The target is a HEPN domain-containing protein from Bacillota.

Target sequence: MGVENLLQKSEDNFKTASWAERNNLYDAAVSRYYYSLYEKIIYISKKKGFYTKPPSGQDSHVFTINEFTNNLLSSLPPQEVAKLSPMFKLKRLRVDADYNEDRIDNKNEFNLAFKFYFNSINEVLDKLV

Starting nanobody, numbered sequentially rather than by an antibody scheme: EVQLQASGGGLVQAGGSLRLSCAASGRTSGIYIMAWFRQAPGKEREFVTAINLESGETSYTDSVKGRFTISRDNAKNTVYLEMNSLKPEDTAVYYCATPNDFQGFFVSRPEEYDYWGQGTQVTVSS

This is the structural model for those sequences.
Amino acid sequence: MGVENLLQKSEDNFKTASWAERNNLYDAAVSRYYYSLYEKIIYISKKKGFYTKPPSGQDSHVFTINEFTNNLLSSLPPQEVAKLSPMFKLKRLRVDADYNEDRIDNKNEFNLAFKFYFNSINEVLDKLV
Amino acid sequence: EVQLQASGGGLVQAGGSLRLSCAASGRTSGIYIMAWFRQAPGKEREFVTAINLESGETSYTDSVKGRFTISRDNAKNTVYLEMNSLKPEDTAVYYCATPNDFQGFFVSRPEEYDYWGQGTQVTVSS
């Protein structure tokens, strides 16, 4: 099934990110962890029947995340949906990890800026898979 | 805007302890990272420690690990720096700082911080 390939891609990216993290490759870990979440969001949106293709001329990630969270407000408590709002912070951090000339080579910085929010978002998404 | 007030500095003998406080006031919504920097005479401002106020995760510069502890009291919008086993090389003006909305990965860089408290002097005599 085509949509199930998205979930498999999300899990593949999670495994890749975990390996990168264990090997202190934090820029790569951030990038792969972010995409594991983003693909899971698209998967859930399609499975629940509310996925909307982003219109041209807009940031497709911001549009998709907004549509996802807006549609979840009808079925989840607001405090659970609120746990997803850091997804926009993670998008900005992913851009930084991909393109900043400086490397993230400190586990404490990775943990402080990224990992808590990743775990929080992923926990919510896993309940919806 | 947000205002930061650092306090608790003083004169202490080597091996002694101090506790610094940084109280945030004003528009404190959205503050999620608080850091301590220090500046010795004739030197550049250097990173000491930071805490994520939402997660409790911390980062320390190597020279203070095991001696300094950062903690938070979110109800009071205050962070603390417990300094133990103080050394003469810890003598500096200590500053607390926070970014506006967005903190990148590089918490040790002063240019990542938008709001700075007035410093509090810590002097460690030998």

All structures and outcomes below are computed predictions, untested in the laboratory.

## Candidate 1

What do Y32M and F102I do to the starting binder?

It is predicted to bind far worse, and both changes are dropped. Binder Y32 in CDR1 only grazes target K89 and Y117, while binder F102 in CDR3 rests against target R92 and L93. With both rings replaced, no reliable complex emerges, so the cause is unclear.

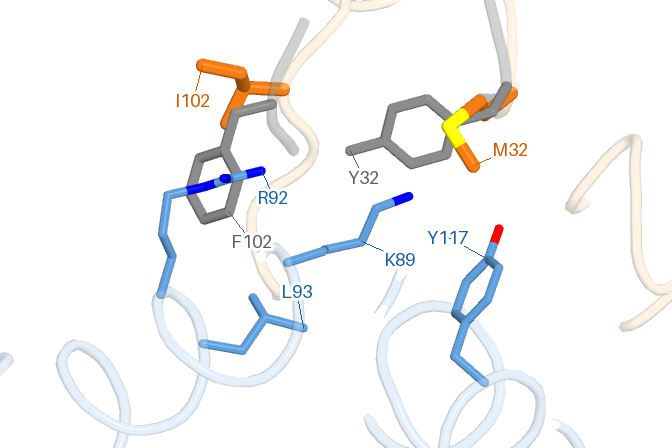
F102I and Y32M, old side chains gray and new ones orange, with target K89, R92, L93 and Y117 in blue. Only one of the repeated predictions is pictured each time, with dashes for its possible hydrogen bonds; the text follows the consensus of the predictions, so the two can differ.

## Candidate 2

How does the binder fare with Y32E, S55R and S59T?

Predicted binding is far worse, so the starting design remains the current lead. In its CDR2, S55 lies against target F116, and S59 brushes target N108 and L112. New charges may suit these surroundings poorly, but the candidate's placement is too uncertain to tell.

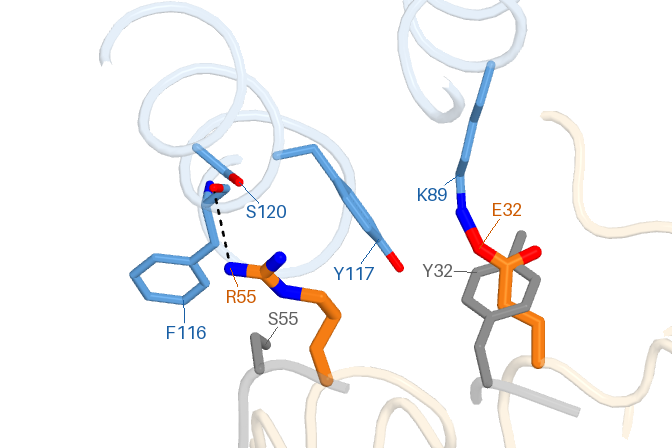
S55R and Y32E near target K89, F116 and Y117.

## Candidate 3

What follows from F102S, F106R and V107F in CDR3?

This candidate is predicted to bind better and becomes the current lead. Where F106 packed on target D102, R103 and I104, arginine forms a salt bridge with target D96 and hydrogen bonds to the D102 and R103 backbone. Binder F107 covers target N108, E109 and L112, a patch valine hardly reached. These gains plausibly outweigh the packing lost at binder position 102.

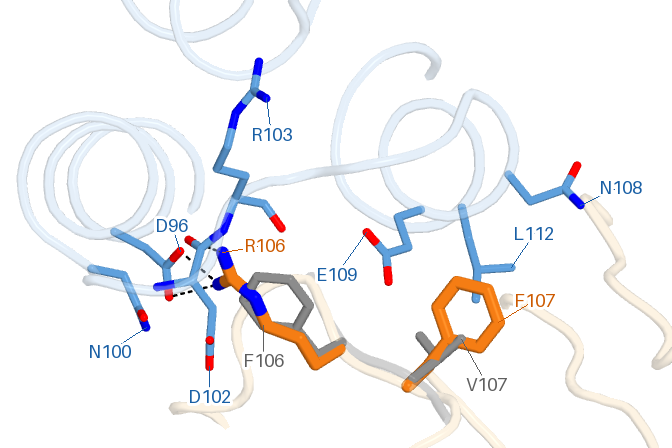
F106R and V107F with target D96, D102, R103, N108, E109 and L112.

## Candidate 4

Do R106P and F107Y help or hurt?

The pair is predicted to bind worse than the current lead. Proline, with no charge or hydrogen-bond donor, loses arginine's links to target D96, D102 and R103. Tyrosine only skims target E109, so both positions give up contacts.

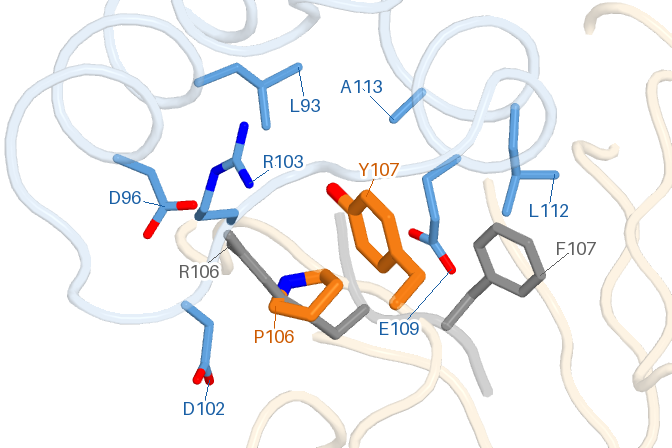
F107Y and R106P beside target D96, D102, E109 and L112.

## Candidate 5

What happens with Y32D, S55V and R106Y, one change in each CDR?

Modelled binding is far worse, with no dependable pose. Tyrosine cannot keep arginine's salt bridge to target D96, but the changes beside target K89 and F116 could also contribute.

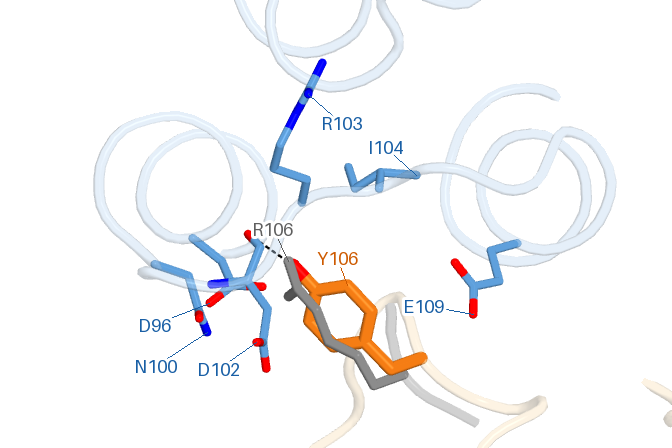
R106Y among target D96, D102 and R103.

## Candidate 6

How do S59A and R106M compare with the current lead?

They are predicted to bind worse. Alanine gains packing on target N108. Methionine still touches target D102 but loses the salt bridge and backbone hydrogen bonds, suggesting that a long side chain alone cannot replace arginine.

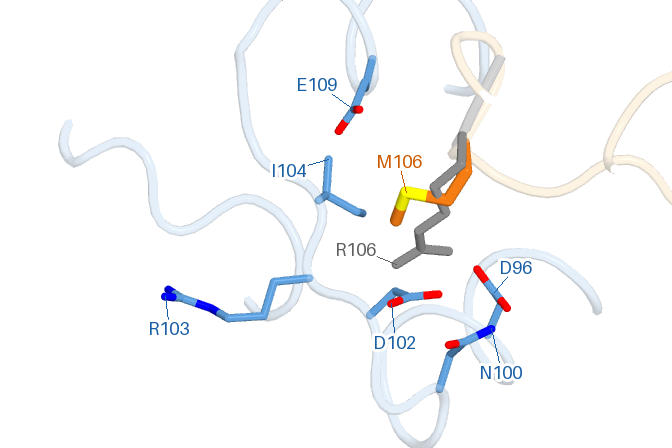
R106M with target D96, D102 and R103.

## Candidate 7

What if CDR3 takes F107S and R109S?

Worse binding is predicted. The short serines give up the ring's packing on target N108, E109 and L112 and the salt bridge to target D102. New hydrogen bonds from binder S108 to target E109 apparently do not compensate.

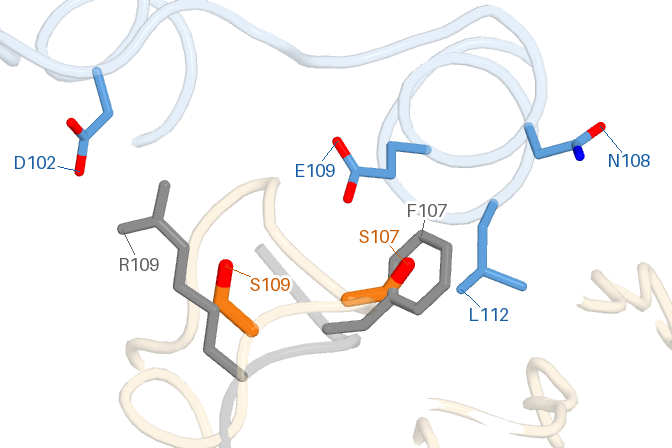
F107S and R109S near target D102, N108, E109 and L112.

## Candidate 8

Where do R106L, F107W and R109H leave the binder?

It is expected to bind far worse and cannot be placed reliably. Removing both arginines that pair with target D96 and D102 is a plausible cause, though tryptophan's bulk may also matter.

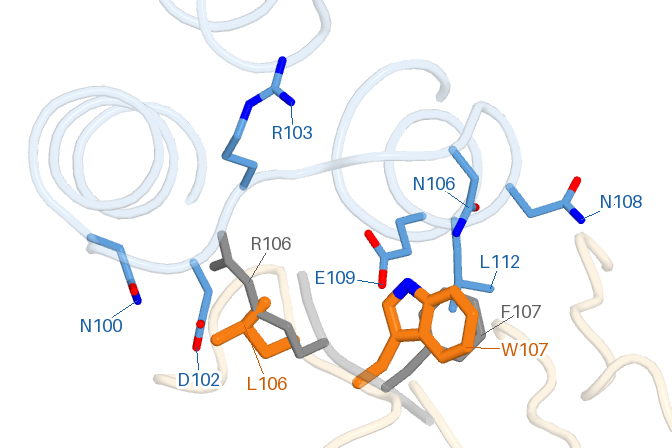
R106L and F107W beside target D102, R103, E109 and L112.

## Candidate 9

What is the effect of I31L, D101P and F107T?

The candidate is predicted to bind worse. Binder position 31 makes no lasting contact either way, and the backbone hydrogen bond at binder 101 moves from target R92 to K89. Threonine trades the ring's packing for a backbone hydrogen bond to target E109, while binder F105 loses target V30, L93 and I104. Reduced packing may explain the result.

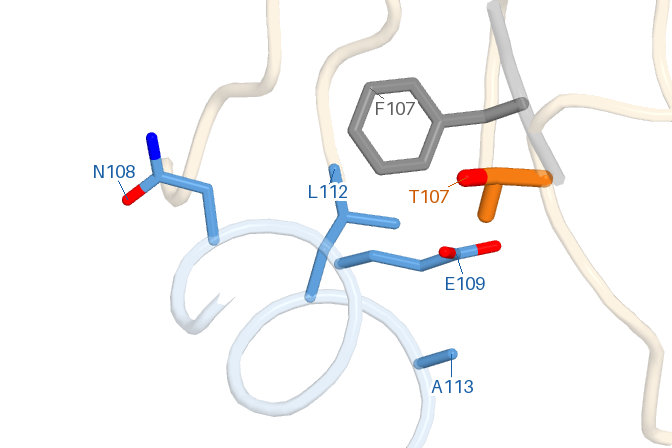
F107T with target N108, E109, L112 and A113.

## Candidate 10

How do the adjacent changes F105T, R106Y and F107V turn out?

Together they are predicted to bind far worse. Threonine keeps target L93 and I104 and hydrogen bonds to D96, but loses much of phenylalanine's hydrophobic pocket, including target V30, A113 and F114. Tyrosine packs broadly without arginine's salt bridge, and valine no longer covers target N108. No single loss can be blamed.

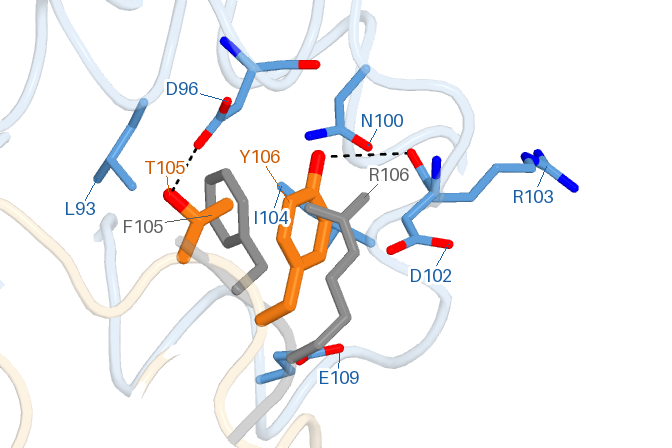
R106Y and F105T among target L93, D96, D102 and I104.

## Candidate 11

What do N52L and S55W bring to CDR2?

The prediction is worse binding. Both new side chains lie against target F116 and Y117, but asparagine's hydrogen bonds to target Y117 and the L112 backbone disappear. Binder E54 also loses its hold on Y117. Extra hydrophobic contact seems a poor exchange for these polar links.

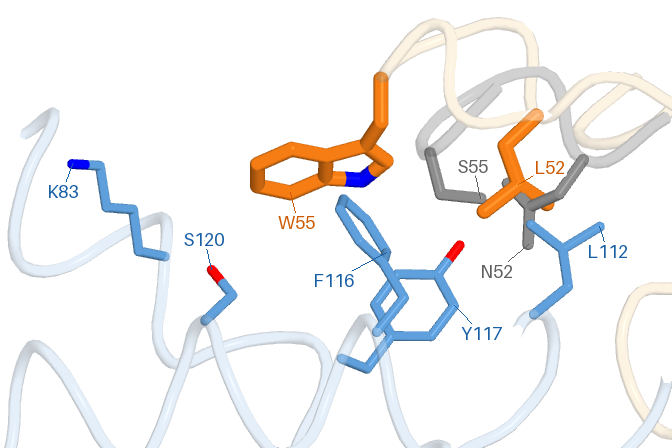
N52L and S55W near target L112, F116 and Y117.

## Candidate 12

And E54D with E57L, in the same loop?

Better binding is predicted, and both changes join the current lead. The shorter aspartate keeps the hydrogen bond to target Y117 and adds packing on F116. Leucine touches target N111, where glutamate touched both N111 and L112. Shedding a charge near this hydrophobic patch may help, though the contacts offer no clear explanation.

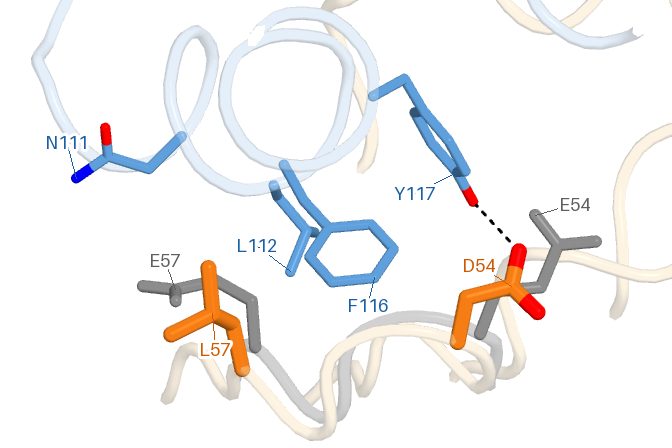
E54D and E57L with target N111, L112, F116 and Y117.

## Candidate 13

How does the binder respond to Q103R and F105L in CDR3?

It is predicted to bind better, making this the current lead. Binder position 103 only grazes the target before and after. Leucine sits against target L93, A97 and I104, a smaller footprint than phenylalanine's. Meanwhile, binder Y32 and I33 gain target A113, and binder L57 shifts to target L112. The smaller hydrophobic residue may let the loops settle differently, but neither change is tested alone.

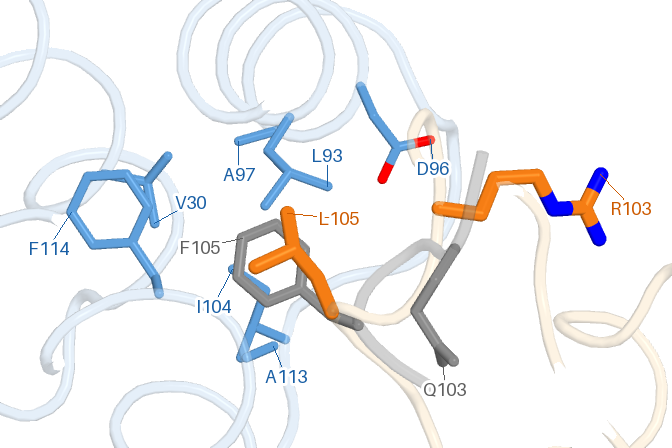
F105L and Q103R beside target L93, D96, A97 and I104.

## Candidate 14

What comes of Y32F in CDR1 and E112Y in CDR3?

This pair is predicted to bind worse. Phenylalanine retains the packing on target K89, A113 and Y117. Binder Y112 removes a negative charge near target D96 and hydrogen bonds to target N100 and D102. However, binder E111 now approaches the like-charged D102, and binder I33, L105 and R106 lose some packing, possibly outweighing those gains.

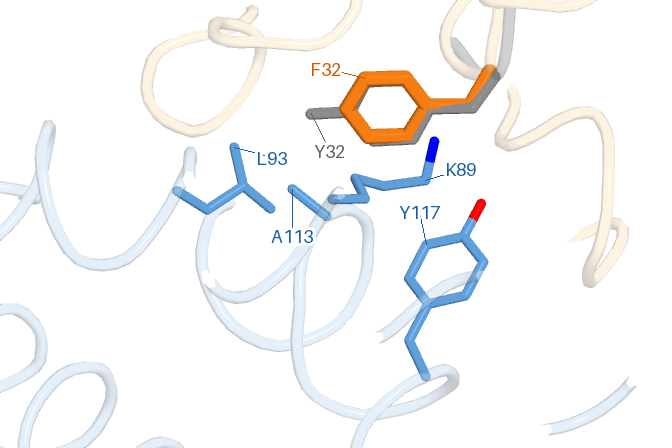
Y32F with target K89, L93, A113 and Y117.

## Candidate 15

Which way do Y32L, S59V and R106T move the design?

Predicted binding becomes far worse, and no trustworthy pose remains. The binder loses its ring against target K89, A113 and Y117, along with arginine's salt bridges, which in the current lead reach both target D27 and D96. These probably matter more than binder S59's faint contacts.

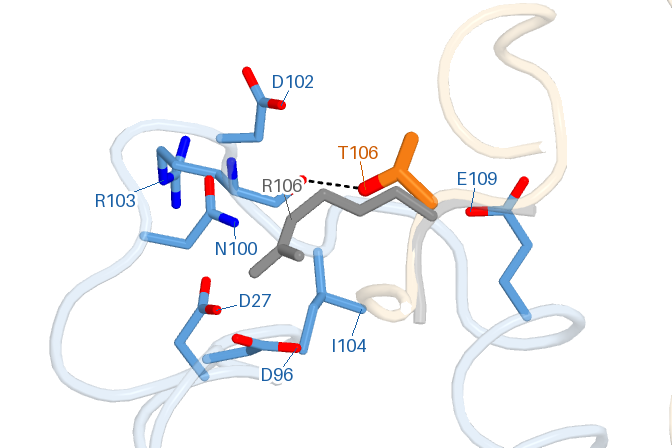
R106T among target D27, D96, D102 and R103.

## Candidate 16

What about Y32D, R106Y and R109S together?

They are predicted to bind worse. Aspartate replaces ring packing with a salt bridge to target K89 and a hydrogen bond to Y117. Tyrosine keeps broad contact but loses the salt bridges to target D27 and D96, and serine loses those to target D102 and D105. Hydrogen bonding seems an incomplete substitute for positive charge here.

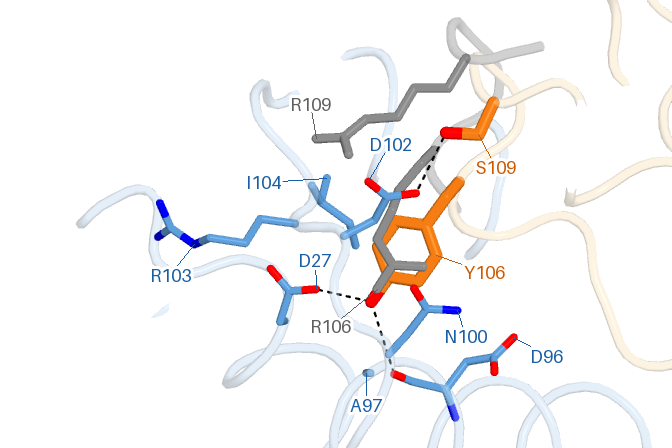
R106Y and R109S near target D27, D96, D102 and R103.

## Candidate 17

What results when D101E accompanies E112Y?

The binder is predicted to bind worse, so the current lead stands. Glutamate preserves the salt bridge to target R92 and adds packing. As in candidate 14, tyrosine engages target N100 and D102, while binder E111 nears D102 and binder L105 loses target A97. The repetition casts suspicion on E112Y without isolating it.

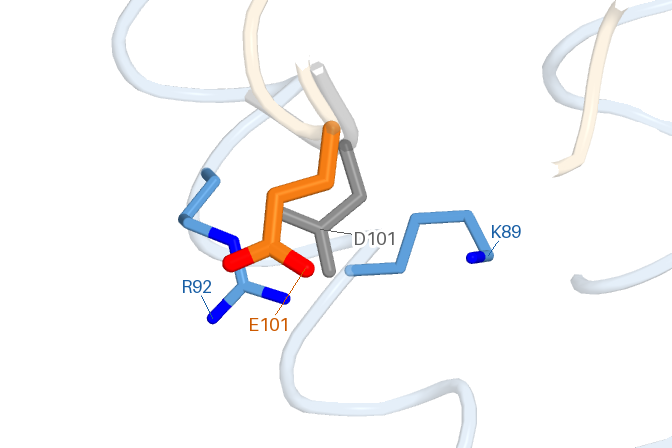
D101E with target K89 and R92.

## What this target wants

Candidate 13 is the best overall and is predicted to bind far better than the start. It carries E54D, E57L, F102S, Q103R, F105L, F106R and V107F.

Final sequence: EVQLQASGGGLVQAGGSLRLSCAASGRTSGIYIMAWFRQAPGKEREFVTAINLDSGLTSYTDSVKGRFTISRDNAKNTVYLEMNSLKPEDTAVYYCATPNDSRGLRFSRPEEYDYWGQGTQVTVSS

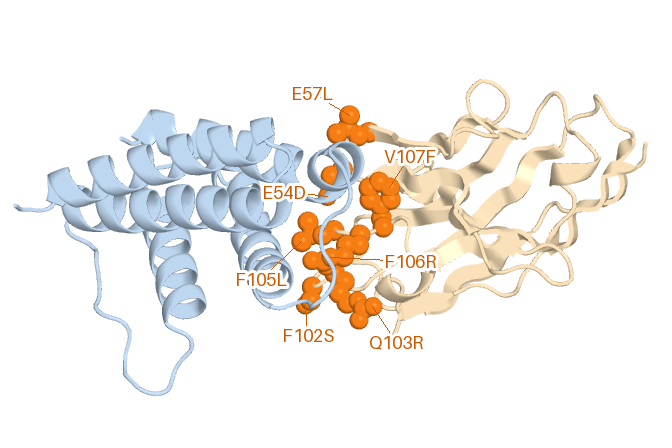
The final complex, target pale blue and binder pale orange, with side chains that differ from the start as orange spheres.

In CDR3, the predictions favor arginines at binder 106 and 109, facing the target's acidic D27, D96, D102 and D105. They also favor a hydrophobic residue at binder 105 against target L93 and I104, where leucine suffices, and phenylalanine at binder 107 across target N108, E109 and L112. Binder D101 pairs with target R92.

Around target L112, A113, F116 and Y117, the favored binder mixes packing from its Y32, I33, S55 and L57 with hydrogen bonds from its N52 and D54.

The predictions argue against removing the arginines at binder 106 and 109, putting small polar residues at 105 or 107, trading CDR2's hydrogen bonds for bulk, replacing Y32 or introducing E112Y. Because every candidate combines changes, these preferences for individual positions remain inferences.